The target is an ABM domain-containing protein from Rhodobacterales, with this sequence: MMMAGIGITVVNRYRLVSGRQAFLTATTALVRRVQRDGHRGVLDYRFFCTEGSEEGQAVVRYRDAEAWVGHHDLAMGWPEMAALRAAAELEEITFFGPISDAMRVWIDAMGLAGKVRHQGEAVAGFCR

Its binding site is mostly helical and includes a short loop. The starting design, a minibinder of 64 residues, is: MSAADLIFMLRMLRQLVKLLREARRRSDSGDDSEDSDYQRAKARVLRRMLVNFMRNYRDSRRRR

In silico complex, binder last:
């Protein structure tokens, strides 16, 4: 099925809890695993951590809400994701685009509702 | 399994048990609301995640 439109962009903000190197190691392995074995609706998967900062970020683009759910269904139990959880505490998740009922259920089930920010109204943009 | 994985898994299990107790209570009282359906949906997510964690744990033990 051909995907049209912008999809959903999600930005995770992390506090590093085991130092920069642990975060770099965990995120490098996770990115490689997602690229190799991950849900095909994960279109863009990038992590950032400025040297000297105790903060990291992920910027992830999903084809749609089903891809977001499917990614987490597939990857949350991976040892690479466990390594990320050991290296960093998730402080905030910002969603750009719609949050489906299925995503909302997942967010609530995992106890993450208090960390969610949502900017669902696109007012201008394009996708190449 | 690391200690962080165990803590994460126990947190999910605690939440699942809470949701299943709530679902049992609502079923016993005949509560068939959309809120009751939503709580059951949350339980399904947690059950699915726990199954996935157990599967990955078993796979990692075989590779040791």
């Amino acid at each position: 099925m051909m995907m049209a439109g912008i999809g959903i962009t999600v930005v995770n903000r992390y506090r590093l809890v085991s130092g920069r190197q642990a975060f770099l190691t965990a995120t490098t392995a996770l990115v490689r695993r997602v690229q190799r074995d991950g849900h095909r609706g994960v279109l863009d998967y990038r992590f950032f951590c400025t040297e000297g900062s105790e903060e990291g970020q992920a910027v992830v683009r999903y084809r749609d809400a089903e891809a977001w759910v499917g990614h987490h269904d597939l990857a949350m139990g991976w040892p690479e994701m466990a390594a990320l959880r050991a290296a960093a505490e998730l402080e905030e998740i910002t969603f750009f685009g719609p949050i489906s009922d299925a995503m909302r259920v997942w967010i609530d089930a995992m106890g993450l509702a208090g960390k969610v920010r949502h900017q669902g109204e696109a007012v201008a943009g394009f996708c190449r | 399994m690391s200690a962080a994985d165990l803590i994460f898994m126990l947190r999910m299990l605690r939440q699942l048990v809470k949701l299943l107790r709530e679902a049992r209570r609502r079923s016993d009282s005949g509560d068939d609301s959309e809120d009751s359906d939503y709580q059951r949906a949350k339980a399904r997510v947690l059950r699915r995640m726990l199954v996935n964690f157990m599967r990955n744990y078993r796979d990692s033990r075989r590779r040791r």

The binder's second helix makes most of the contacts, reaching from target V105 and A109 across to target D73, M76 and the loop at G77 and W78. Its first helix meets target M76, R85 and M110. All structures and outcomes described here are model predictions, and none comes from an experiment. Each design is compared with its parent, the best design up to that point.

What happens when L changes to D at position 46, in the binder's second helix? Predicted binding is far weaker. The leucine rests against target A109, whereas with aspartate the binder cannot be placed reliably at all. A charged group is probably costly to bury against this small nonpolar residue. The starting design remains the parent.

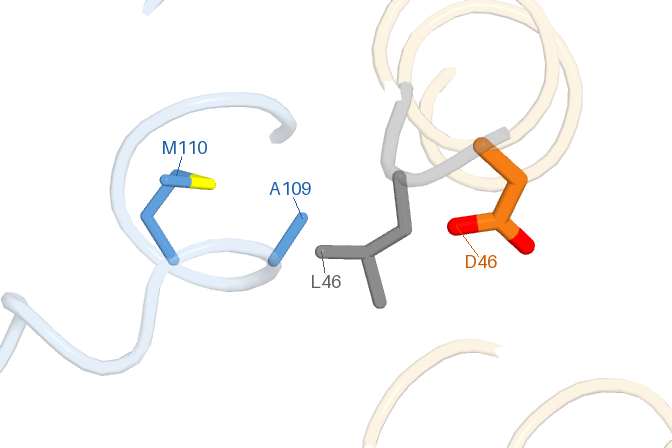
L (gray) to D (orange) at position 46, with the variant laid onto the parent's pose and target A109 and M110 in blue. In every panel, a dashed line is a polar contact in that particular model; the text counts only contacts that most of the models share.

How does L to T at position 46 fare? This design is inferior by the score and is set aside. Threonine only grazes target A109, and a new contact between binder V45 and target V105 apparently does not compensate. The shorter, more polar side chain seems to fill the space less well than leucine, though it avoids the charge of aspartate.

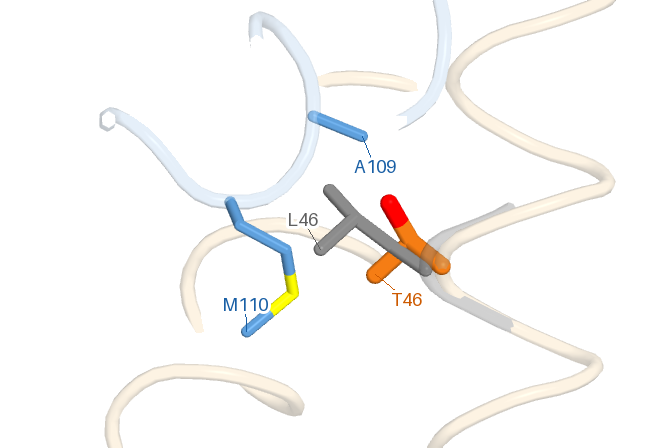
L to T at position 46, beside target A109 and M110.

What about D to L at position 5, in the first helix? The score is essentially unchanged, and the parent stays. Aspartate forms a salt bridge with target R85, which leucine hardly reaches. That bridge seems to contribute little overall, as often happens when water competes for both charges.

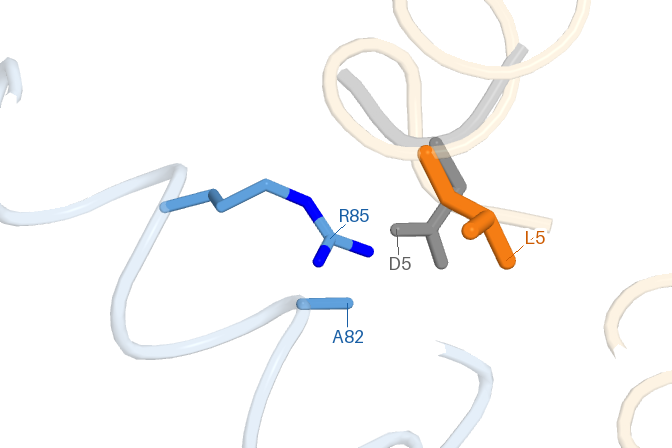
D to L at position 5, with target A82 and R85.

What comes of pairing L to I at position 46 with F to E at position 53, both in the second helix? The calculation disfavors the pair, and neither is kept. Isoleucine still lies against target A109. The phenylalanine ring, however, covers target M76, G77 and R85, while glutamate merely brushes M76 and G77. Losing that packing is a plausible cause, but the effects of the two changes cannot be separated.

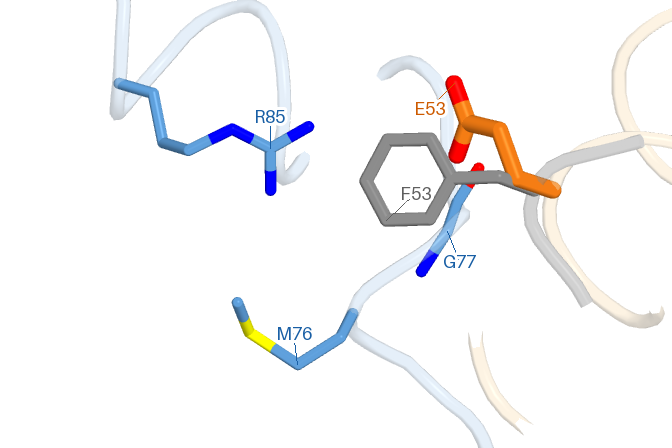
F to E at position 53, with target M76, G77 and R85.

How does the interface respond to A to R at position 41, in the second helix? Predicted binding is stronger, and this design becomes the parent. Alanine touches only target V105. Arginine keeps that contact and adds a salt bridge to target D101, although elsewhere binder N56 loses touch with target W78. A long side chain with a polar tip appears to suit a spot where a nonpolar residue lies beside an acid.

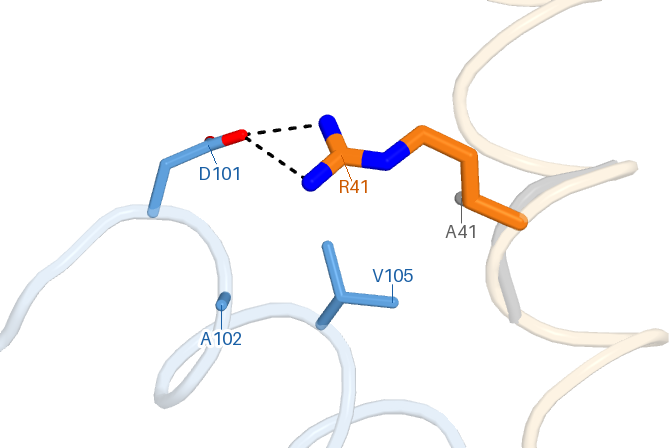
A to R at position 41, near target D101, A102 and V105.

Further along that helix, what does N to L at position 56 do? The modelled interface deteriorates, so the asparagine stays. It sits against target G77, whereas leucine makes only glancing contact with target D73 and G77, and the whole binder shifts. New contacts appear with target A102, V105 and A109, but binder D5 loses its salt bridge, binder F8 leaves target M110, and binder Y38 loses its hydrogen bond to the backbone of target R104. Leucine may fit poorly so close to the loop.

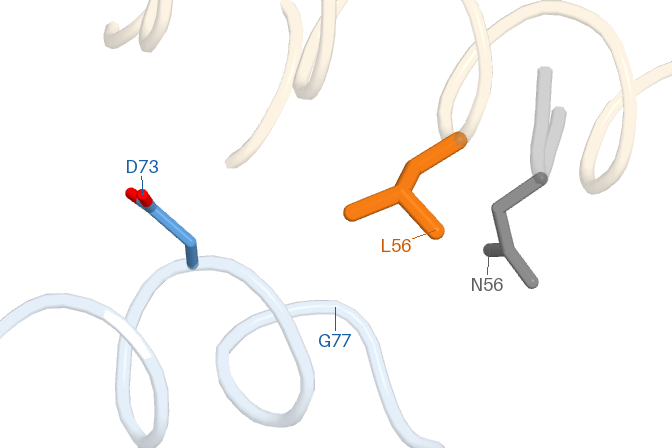
N to L at position 56, near target D73 and G77, with the parent laid onto the new pose.

What is the effect of K to W at position 42, also in the second helix? It is expected to reduce affinity sharply and is dropped. Lysine lies along target D108 and A109, but the tryptophan design yields no dependable bound arrangement. A rigid double ring may not fit where a flexible chain does, and losing a positive charge near target D108 could add to the cost.

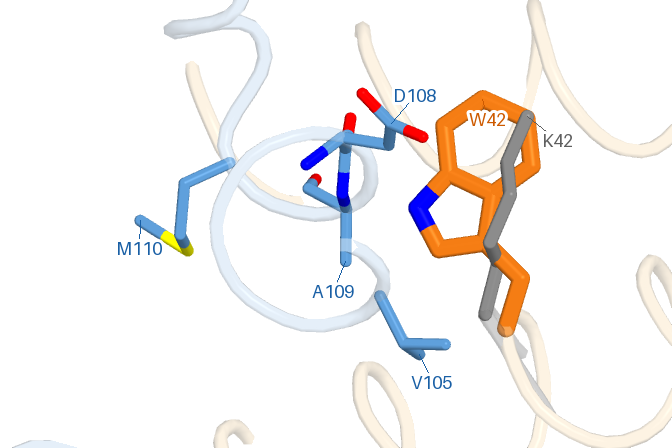
K to W at position 42, with target V105, D108, A109 and M110.

What if R changes to E at position 41? The calculation strongly disfavors this design, and arginine is retained. Glutamate still touches target V105, but the salt bridge to target D101 is gone. Elsewhere, binder M49 gains contact with target H72 and binder F53 loses target M76. Repulsion between the new acid and target D101 is a likely explanation.

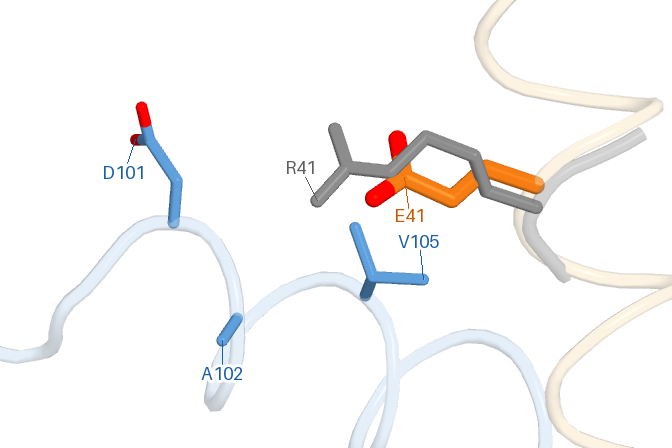
R to E at position 41, near target D101, A102 and V105.

Does M to L at position 12, in the first helix, make a difference? Predicted binding stays about level, and the parent is kept. Both side chains rest on target M110, which suggests that either of these similarly sized nonpolar residues can supply the contact.

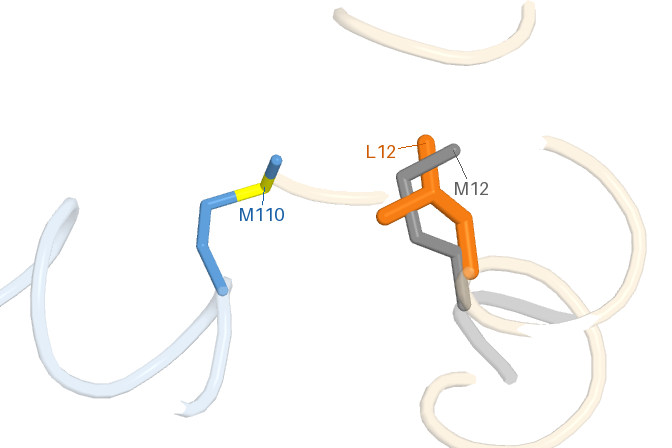
M to L at position 12, beside target M110.

Where does R to Q at position 41 leave the design? It is about equal to the parent by the score, so arginine stays. Glutamine preserves the contact with target V105 without a salt bridge to target D101. The bridge therefore seems dispensable, provided the side chain is comfortable beside an acid, as a neutral amide can be.

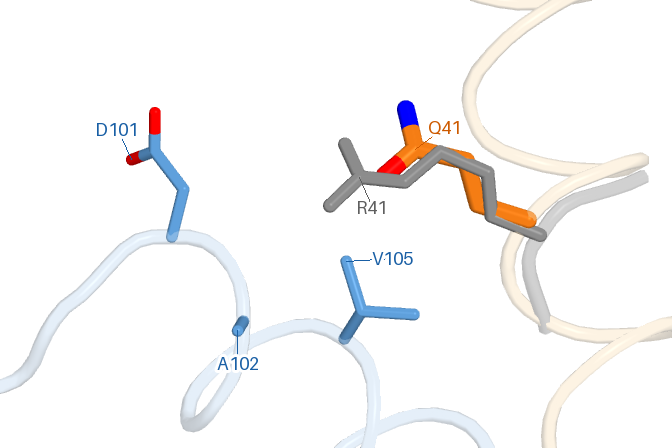
R to Q at position 41, with target D101, A102 and V105.

What follows from I to E at position 7, in the first helix? The calculation shows no real preference, and the change is not carried forward. Neither residue makes a lasting contact with the target, which probably explains why such different chemistry matters so little.

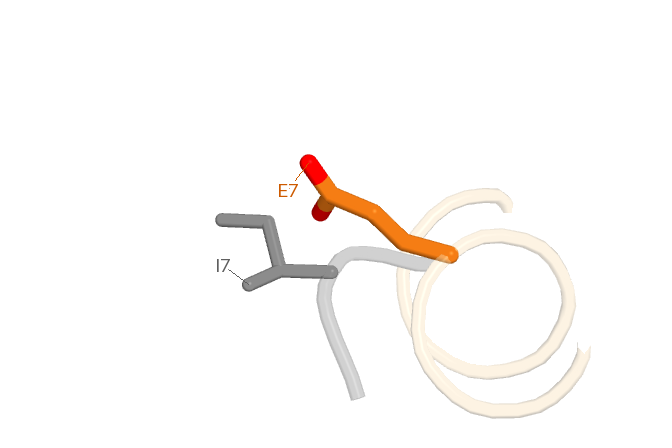
I to E at position 7, with no target residue close enough to be drawn.

How does R to M at position 41 compare with the parent? Predicted binding is weaker, and arginine again remains. Methionine keeps the contact with target V105 but cannot pair with target D101, while binder M49 picks up target H72. Since glutamine also lacks the bridge yet holds level, the inference is that length alone is insufficient. This position seems to prefer a polar tip that can donate hydrogen bonds and carries no negative charge.

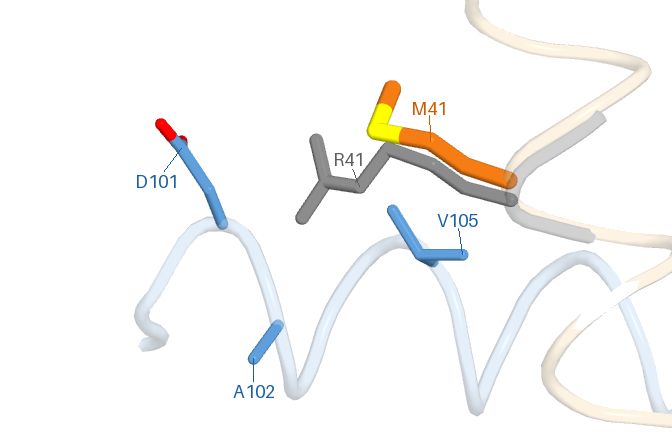
R to M at position 41, alongside target D101, A102 and V105.

Back in the first helix, what does D to F at position 5 bring? The modelled interface improves, giving a new parent that carries both F5 and R41. The salt bridge with target R85 gives way to packing against target G77, and binder A4 gains contact with target A86. Glycine leaves its backbone accessible, and a flat ring may cover that surface in a way the leucine tried here does not.

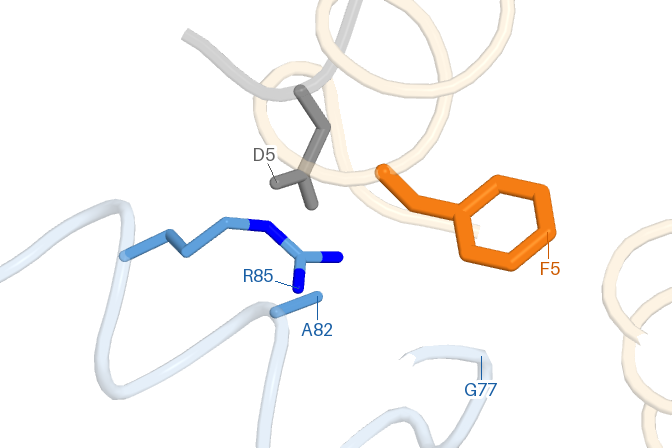
D to F at position 5, with target G77, A82 and R85.

And F to Q at position 5? This change is expected to reduce affinity, so phenylalanine is kept. In place of the ring's packing on target G77, glutamine forms a hydrogen bond to that residue's backbone and touches target P79 and A82. Binder A4 loses target A86, while binder M49 gains target H72. The new hydrogen bond may do little more than replace one with water, making it a poor trade for a ring that shields the surface.

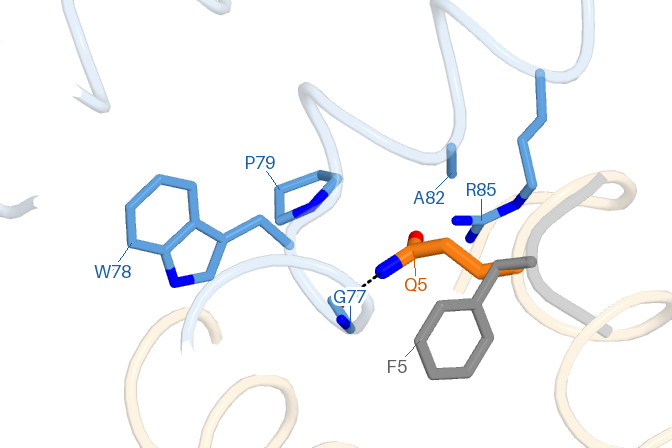
F to Q at position 5, among target G77, W78, P79, A82 and R85.

What results from N to L at position 52, in the second helix? The design is far inferior by the score and is discarded. Asparagine makes a hydrogen bond to the backbone of target D73, whereas leucine can only lean against that residue. Binder L46 also loses target A109, as binder F53 gains target M110. This particular hydrogen bond probably helps seat the helix, so its loss may be felt well beyond one position.

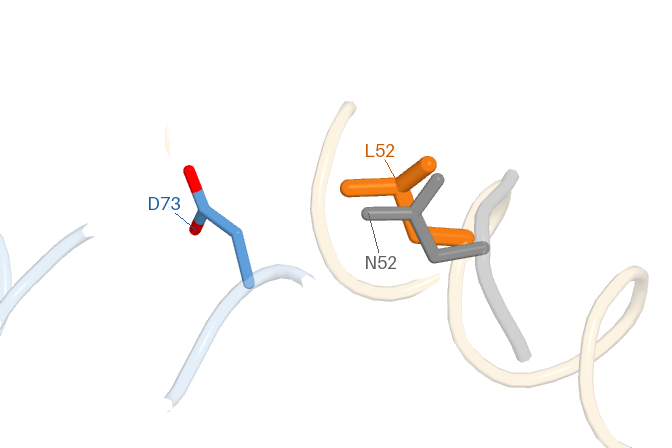
N to L at position 52, beside target D73.

How do A to S at position 4 and N to A at position 56, one in each helix, fare together? The calculation favors the pair, and both are carried forward. At position 4, alanine touches target R85 and A86, while serine sits against target A82 and forms a hydrogen bond to its backbone. At position 56, alanine keeps asparagine's contact with target G77 and adds target W78, and nearby binder S60 now meets target P79. A small residue may let the helix approach the loop more closely than leucine does, but neither change is tested alone, so the credit belongs to the pair.

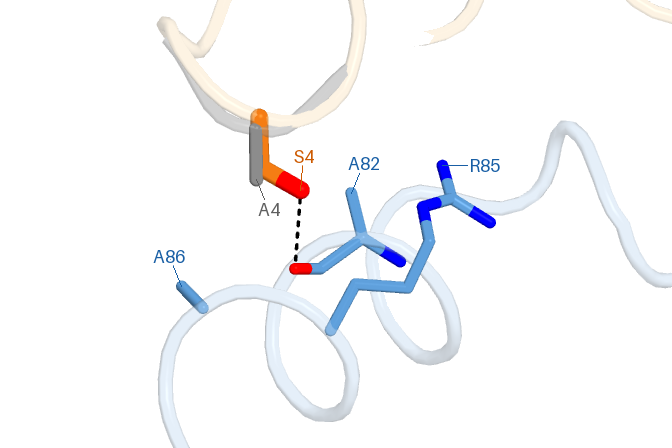
A to S at position 4, with target A82, R85 and A86.

This design is the best overall. It carries A to S at position 4, D to F at position 5, A to R at position 41 and N to A at position 56. Its predicted binding is far stronger than that of the starting design, and its interface is modelled with confidence. Its sequence is: MSASFLIFMLRMLRQLVKLLREARRRSDSGDDSEDSDYQRRKARVLRRMLVNFMRAYRDSRRRR

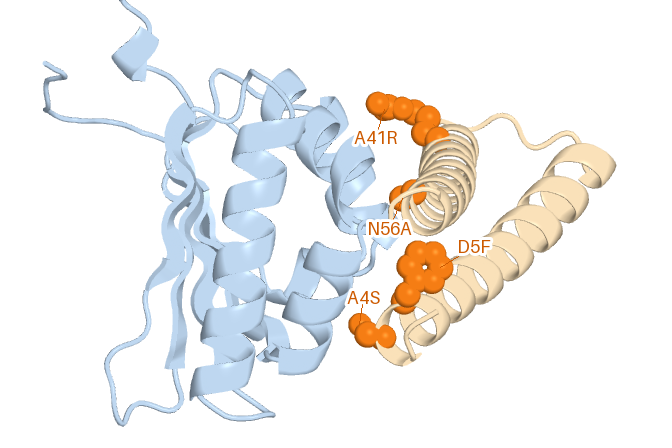
The whole final complex, with the target in pale blue, the binder in pale orange and the side chains that differ from the start as orange spheres.

For this target, the predictions favor a nonpolar binder face supported by well-placed polar groups. On the binder, they favor leucine at 46 against target A109, asparagine at 52 bonded to the backbone of target D73, and a flexible lysine at 42 along target D108 and A109. Position 41 does best with arginine or glutamine near target D101 and V105, and position 5 with an aromatic ring on target G77. Small residues at 4 and 56 are favored as a pair, and support for phenylalanine at 53 also comes only from a paired change. Position 12 accepts methionine or leucine. Binder F8, V45 and M49 add nonpolar packing, while binder Y38 and R48 pair with target D108 and D73 respectively, though none of these is varied.

The predictions argue against putting an acid at binder positions 41 or 46, methionine at 41, threonine at 46, tryptophan at 42, or leucine at 52 or 56, and against trading the ring at 5 for glutamine.